User: The target is an HMA domain-containing protein from Poaceae.

Target sequence: MDYRQFYCMTLRMSIDCNGCYQKIRRALLQMQELESHLIDRKHGRVSVWGAFSPQDVAIKIRKRTNRRVEILELREAAGPGGGDEQGAGGGQMPPN

Starting binder: PSRIIEFIRFIIRTFVKDGIDPEELRRDFKEMLKQFLKRNGLSSRELYDYYLREFEKLLEEALRRN

Predicted starting complex, target first:
């Protein structure tokens, strides 16, 4: 069972052709820990979010794409500490 | 709040800070949103329109402050 923190992360990666783009896209789609991703092909940026270890995800992407990966920004989202129901004035778990 | 809304805020902040073209971000977001909804079995015009509207609001706010 995965209780990892929820993160939003932006990576710098070279995306200089359609083949490179498709390889990166396929790798990201295979990673179940990622809820979604956004690829900015023109500026070589890949943003991801999900419940994961940032280091593990960066390493996994590098290995699967054989491309350098630089973490540009990392932000811990409001983490799920427990249930997803908010109590008025009690719970830390916002509805999503 | 929805985690996708947190991701929307994150990408807007990151991309506007870097001076990236808002129209390119809008295009990329629309593609991402379609894939996200499809992958989660939530392919609904209503949900798509809702999240796109939230994105547009947050993007406009970020551009106005910048």
């Amino acid at each position: 069972m995965d209780y990892r923190q929820f993160y939003c992360m932006t990576l710098r990666m070279s995306i200089d052709c359609n083949g490179c783009y498709q390889k990166i896209r396929r790798a990201l789609l295979q990673m179940q820990e990622l809820e979604s991703h956004l690829i900015d092909r023109k500026h070589g940026r890949v943003s991801v979010w999900g419940a994961f270890s940032p280091q593990d995800v960066a390493i996994k992407i590098r290995k699967r794409t054989n491309r350098r990966v630089e973490i540009l920004e990392l932000r811990e989202a409001a983490g799920p500490g427990g249930g997803d129901e908010q109590g008025a004035g009690g719970g830390q778990m916002p509805p999503n | 709040p929805s985690r996708i809304i947190e991701f929307i805020r994150f990408i807007i902040r990151t991309f506007v800070k870097d001076g990236i073209d808002p129209e390119e971000l809008r295009r990329d977001f629309k593609e991402m949103l379609k894939q996200f909804l499809k992958r989660n079995g939530l392919s609904s015009r209503e949900l798509y329109d809702y999240y796109l509207r939230e994105f547009e609001k947050l993007l406009e706010e970020a551009l106005r402050r910048n």

Reply: Every structure and binding outcome here comes from prediction, not measurement.

User: What does the binder mutation N40Q do in the first round?

Reply: It is predicted to be harmless, with no gain. In helix 2, N40 only grazes target E35, whereas the longer glutamine hydrogen-bonds to it. That bond apparently adds little, and the starting design remains the running best.

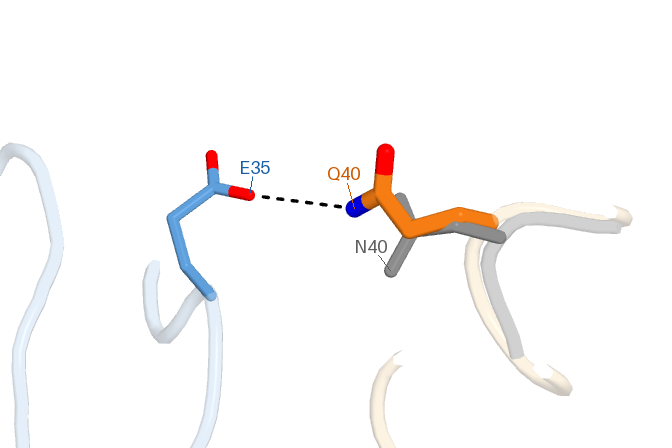
N40Q beside target E35, with the old side chain gray, the new one orange and target residues blue. Dashes in these pictures mark polar contacts in a single prediction; the text counts only contacts that most of the models share.

User: What about F10L/I20E?

Reply: The predicted effect is negative, so both are dropped. Binder F10, in helix 1, lies against target C8, M9, T10, E73 and R75, while binder loop residue I20 meets target H43. The variant has no reliable placement, so either the smaller side chain or the new charge could be responsible.

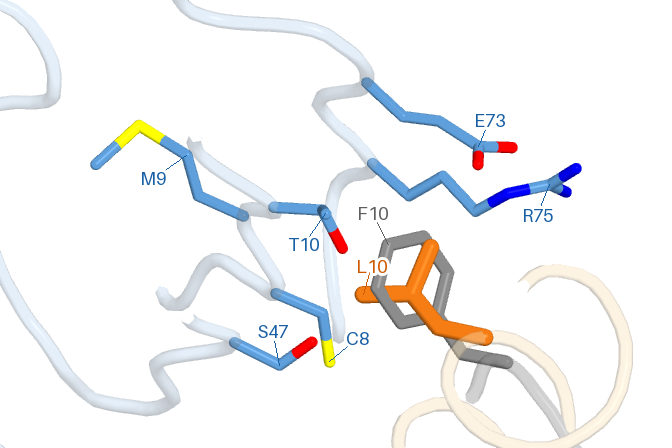
F10L with target C8, M9, T10, E73 and R75.

User: And F7L?

Reply: This is expected to be a much weaker binder and is discarded. From helix 1, F7 rests on target strand residues C8, S47, V48 and W49. The new contacts are uncertain, but leucine probably cannot cover this patch as a broad aromatic ring does.

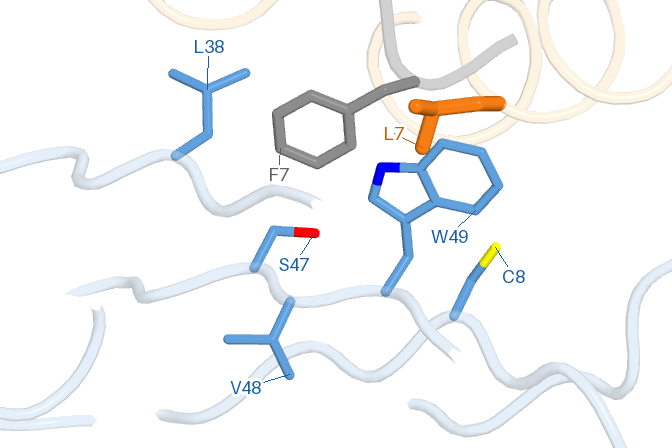
F7L with target C8, S47, V48 and W49.

User: How does R3Q fare?

Reply: The predicted effect is neutral, and it is not kept. In helix 1, R3 touches target F6, W49 and P80. Glutamine trades target F6 for A78 and G79, and binder F7 gains target S36. The positive charge seems dispensable.

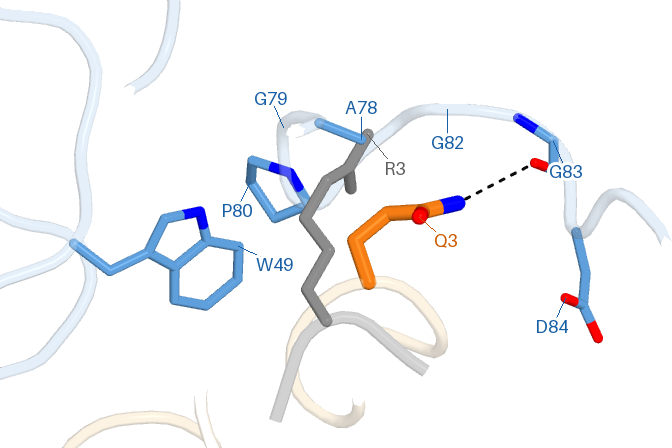
R3Q with target W49, A78, G79 and P80.

User: And R3M at the same position?

Reply: Predicted binding is about the same, so R3 stays. Methionine retains target F6 and W49 and exchanges P80 for G79, plausibly standing in for the nonpolar stem of arginine.

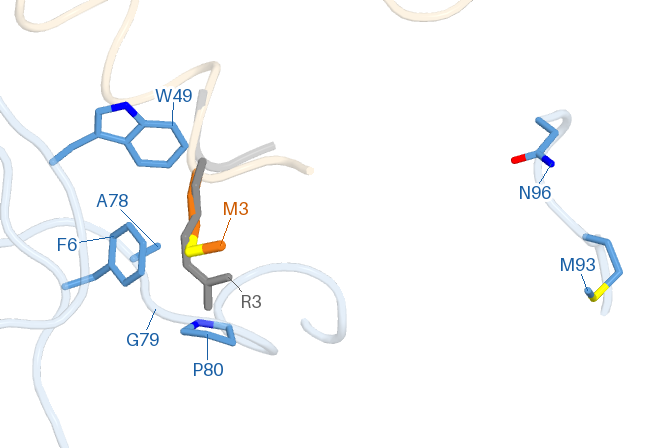
R3M with target F6, W49, G79 and P80.

User: What happens with R3A/R39E?

Reply: The pair is predicted to be harmless, leaving the running best unchanged. Alanine keeps only target W49. In helix 2, R39 skims the target around L34, whereas E39 forms a salt bridge with target R25. The binder shifts, gaining contacts such as a hydrogen bond from E24 to target H43 and losing others, including the bond from E6 to target A78. These changes may cancel out.

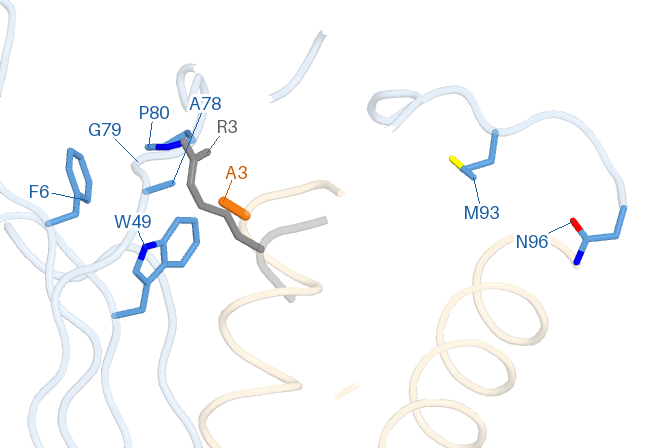
R3A with target F6, W49 and P80.

User: What about F10L/E24Q?

Reply: Little change in binding is expected, and neither is adopted. Leucine holds target C8, M9 and E73 but lets go of T10 and R75. In helix 2, E24Q removes both a salt bridge to target K42 and a likely repulsion from target D40, while binder D18 gains target H43. Since F10L is tolerated here, I20E may explain the earlier loss, unless E24Q is compensating.

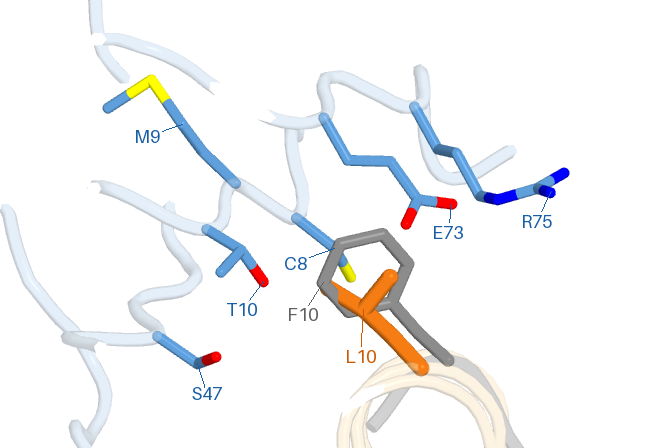
F10L with target C8, M9, T10, E73 and R75.

User: And P1S/F7R?

Reply: The predicted effect is strongly negative, so neither is retained. Binder P1 only brushes the target's tail, and the variant cannot be placed with confidence. Putting a charge on the largely nonpolar patch beneath binder F7 is the likelier cause, though the pair does not isolate it.

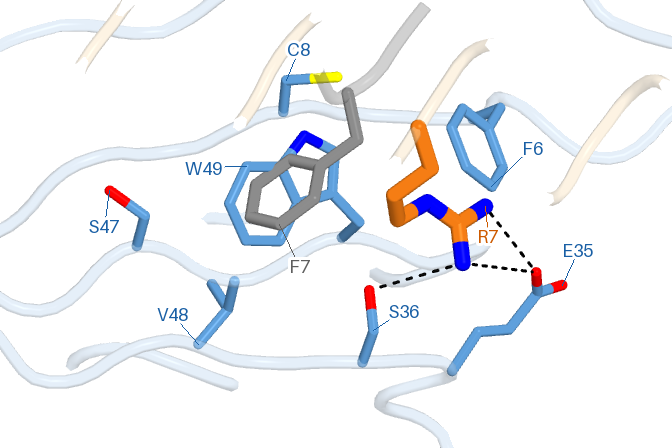
F7R with target C8, S47, V48 and W49.

User: What does R3N/E6W do?

Reply: It is predicted to be neutral and is set aside. Asparagine keeps target W49. In helix 1, E6 touches target A77 and hydrogen-bonds to the A78 backbone, while tryptophan instead meets Q92 and M93 in the target's tail, perhaps an even trade.

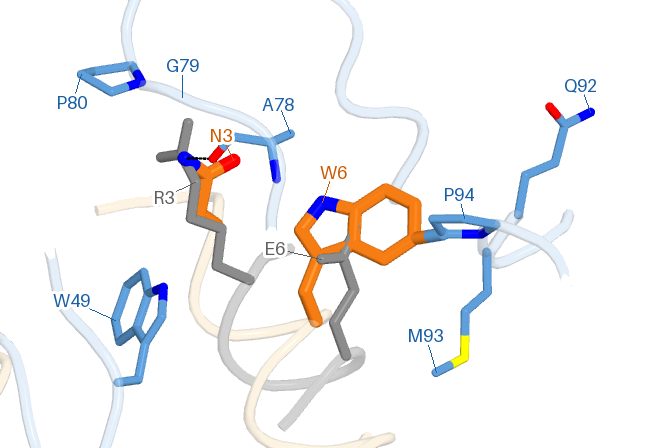
R3N/E6W with target W49, A78, Q92 and M93.

User: How about F10I/I20V?

Reply: A much weaker binder is expected, and the pair is rejected. No dependable arrangement shows what becomes of the contacts around target M9 and H43. Isoleucine branches near the backbone and may fit worse than leucine, while valine shortens the loop side chain. Either could matter.

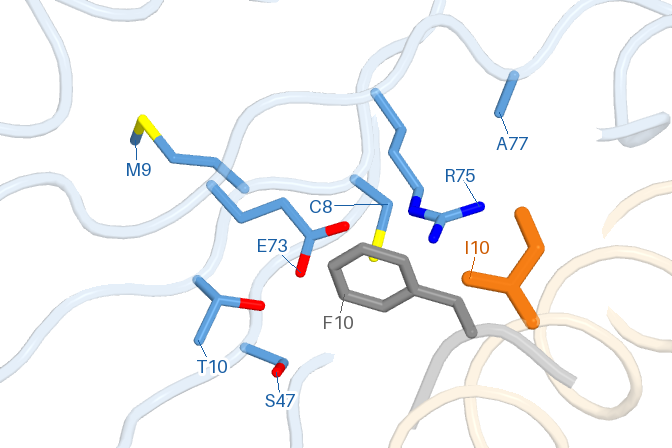
F10I with target C8, M9, T10, E73 and R75.

User: And F7M?

Reply: It is predicted to be harmful, so F7 stays. The variant's position on the target is unclear. With both leucine and flexible methionine falling short, the patch around target C8 and W49 seems to need a ring's shape as well as hydrophobicity.

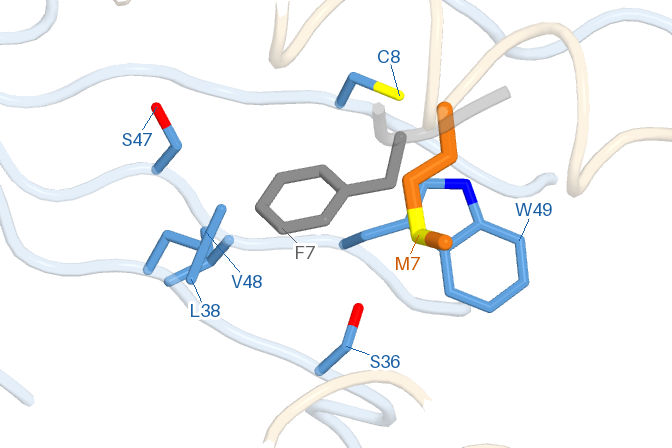
F7M with target C8, S47, V48 and W49.

User: What about P1E/D28N?

Reply: This is expected to be a much stronger binder and becomes the running best. Binder E1 has no lasting target contact, and N28, in helix 2, touches target L38 just as D28 does, so the contacts do not explain the gain. Removing a negative charge near target D40 may help, as may glutamate at a helix's beginning, but neither is tested alone.

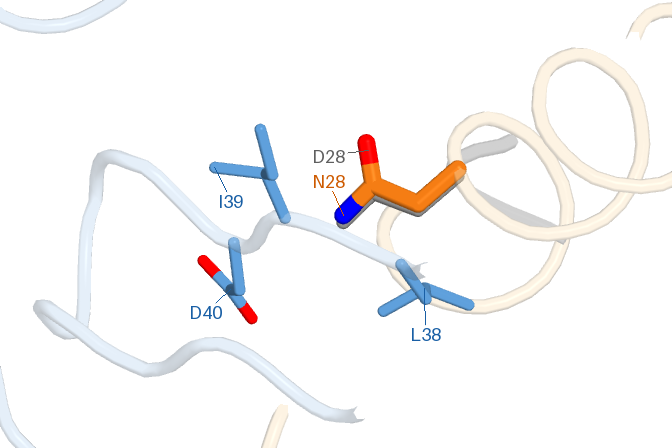
D28N with target L38, I39 and D40.

User: On that design, what does I4Y/F15Y do?

Reply: The predicted effect is negative, and the pair is dropped. Both sit in helix 1. Y4 touches target W49, as I4 does. Y15 keeps the phenylalanine's contacts with target L38 and D40, adding R45 and a hydrogen bond to S47. However, binder M32 and F36 both lose target S36, possibly because the added bulk disturbs the fit.

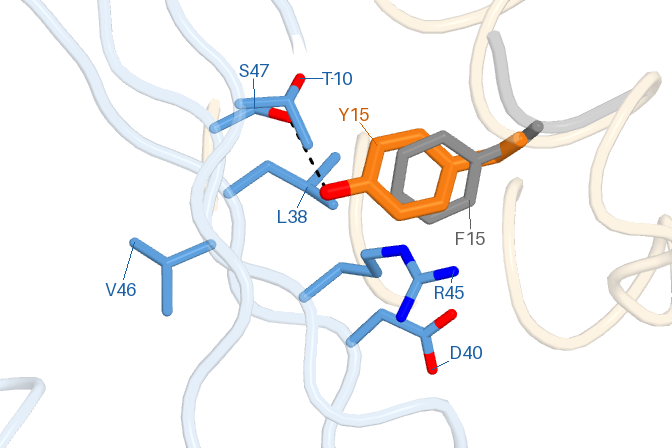
F15Y with target L38, D40, R45 and S47.

User: And R3G/F15Y?

Reply: This pair is predicted to be helpful and joins P1E/D28N in the running best. Glycine gives up target F6 and W49 but forms a backbone-to-backbone hydrogen bond with target G79. Y15 again bonds to target S47, while binder F7 gains target S36 and H37, and binder I11 gains target L38. The contrast suggests I4Y is the previous round's liability, without showing that F15Y helps alone.

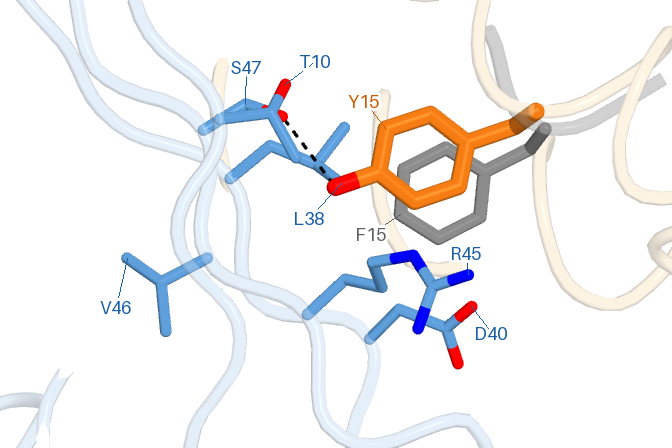
F15Y with target L38, D40, R45 and S47.

User: How does M32H fare?

Reply: It is predicted to be very harmful, so M32 stays. This helix 2 methionine lies against target H37 and L38. Histidine keeps both and adds a hydrogen bond to the H37 backbone, yet binder I11 loses target L38. A rigid polar ring probably upsets packing that matters more than the new bond.

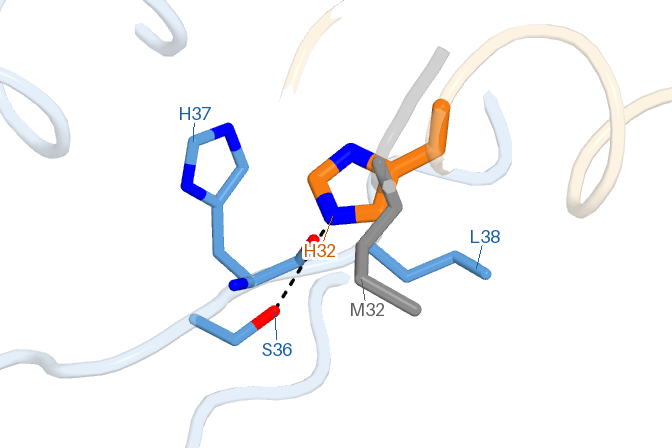
M32H with target S36, H37 and L38.

User: What about E6F/F10M?

Reply: A far weaker binder is expected, and neither is kept. E6F exchanges the hydrogen bond to target A78 for contact with A77. Of the target patch under binder F10, methionine retains only C8, and binder M32 loses target H37. The A78 bond is lost harmlessly in earlier rounds, so reduced coverage at position 10 is the likelier cause.

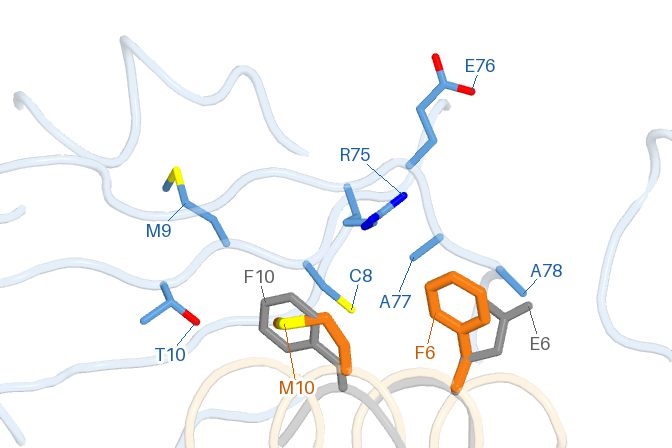
E6F/F10M with target C8, M9, T10, R75, A77 and A78.

User: And K17R?

Reply: The predicted effect is positive, making this the running best. In helix 1, K17 has no stable target partner, whereas arginine forms a salt bridge with target E73, presumably through its longer reach and broad charged group. Binder T14 also settles against target E73, and binder D18 and I20 against target R45.

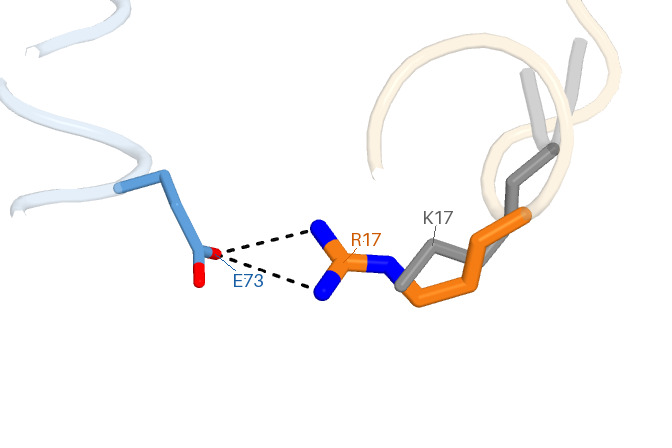
K17R with target E73.

User: Which design is best overall?

Reply: The one carrying P1E/R3G/F15Y/K17R/D28N, which is expected to be a much stronger binder than the start and has a confidently predicted interface.

Final binder: ESGIIEFIRFIIRTYVRDGIDPEELRRNFKEMLKQFLKRNGLSSRELYDYYLREFEKLLEEALRRN

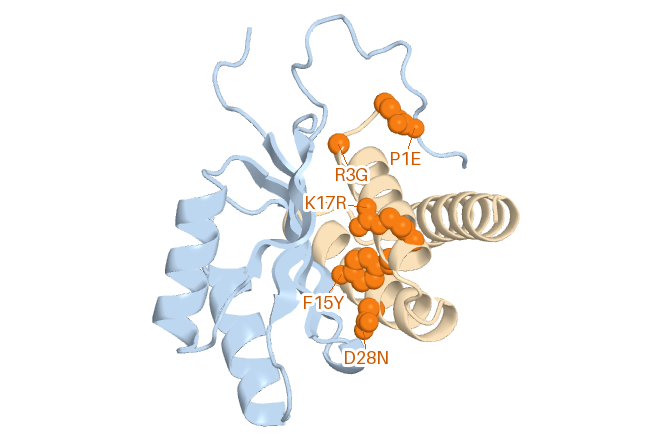
The final complex, with the target pale blue, the binder pale orange and side chains that differ from the start as orange spheres.

User: What does this target want from a binder?

Reply: The predictions favor aromatic and nonpolar side chains across the target's strands. Binder F7 is the clearest case, covering target C8 and S47 through W49. Binder F10 spans the neighboring patch, with leucine tolerated in one pairing, while binder I11 and flexible M32 meet target L38. Keeping the binder's loop I20 also looks prudent.

Around this core, they favor binder R17 opposite target E73. Neutral N28 is favored together with E1, and G3 together with Y15, which hydrogen-bonds to target S47. Binder position 3 accepts varied side chains.

They argue against aliphatic or charged replacements for binder F7, against histidine at position 32 and, less certainly, against tyrosine at 4 or isoleucine or methionine at 10. An extra hydrogen bond appears to be a poor trade when it disturbs the nonpolar packing.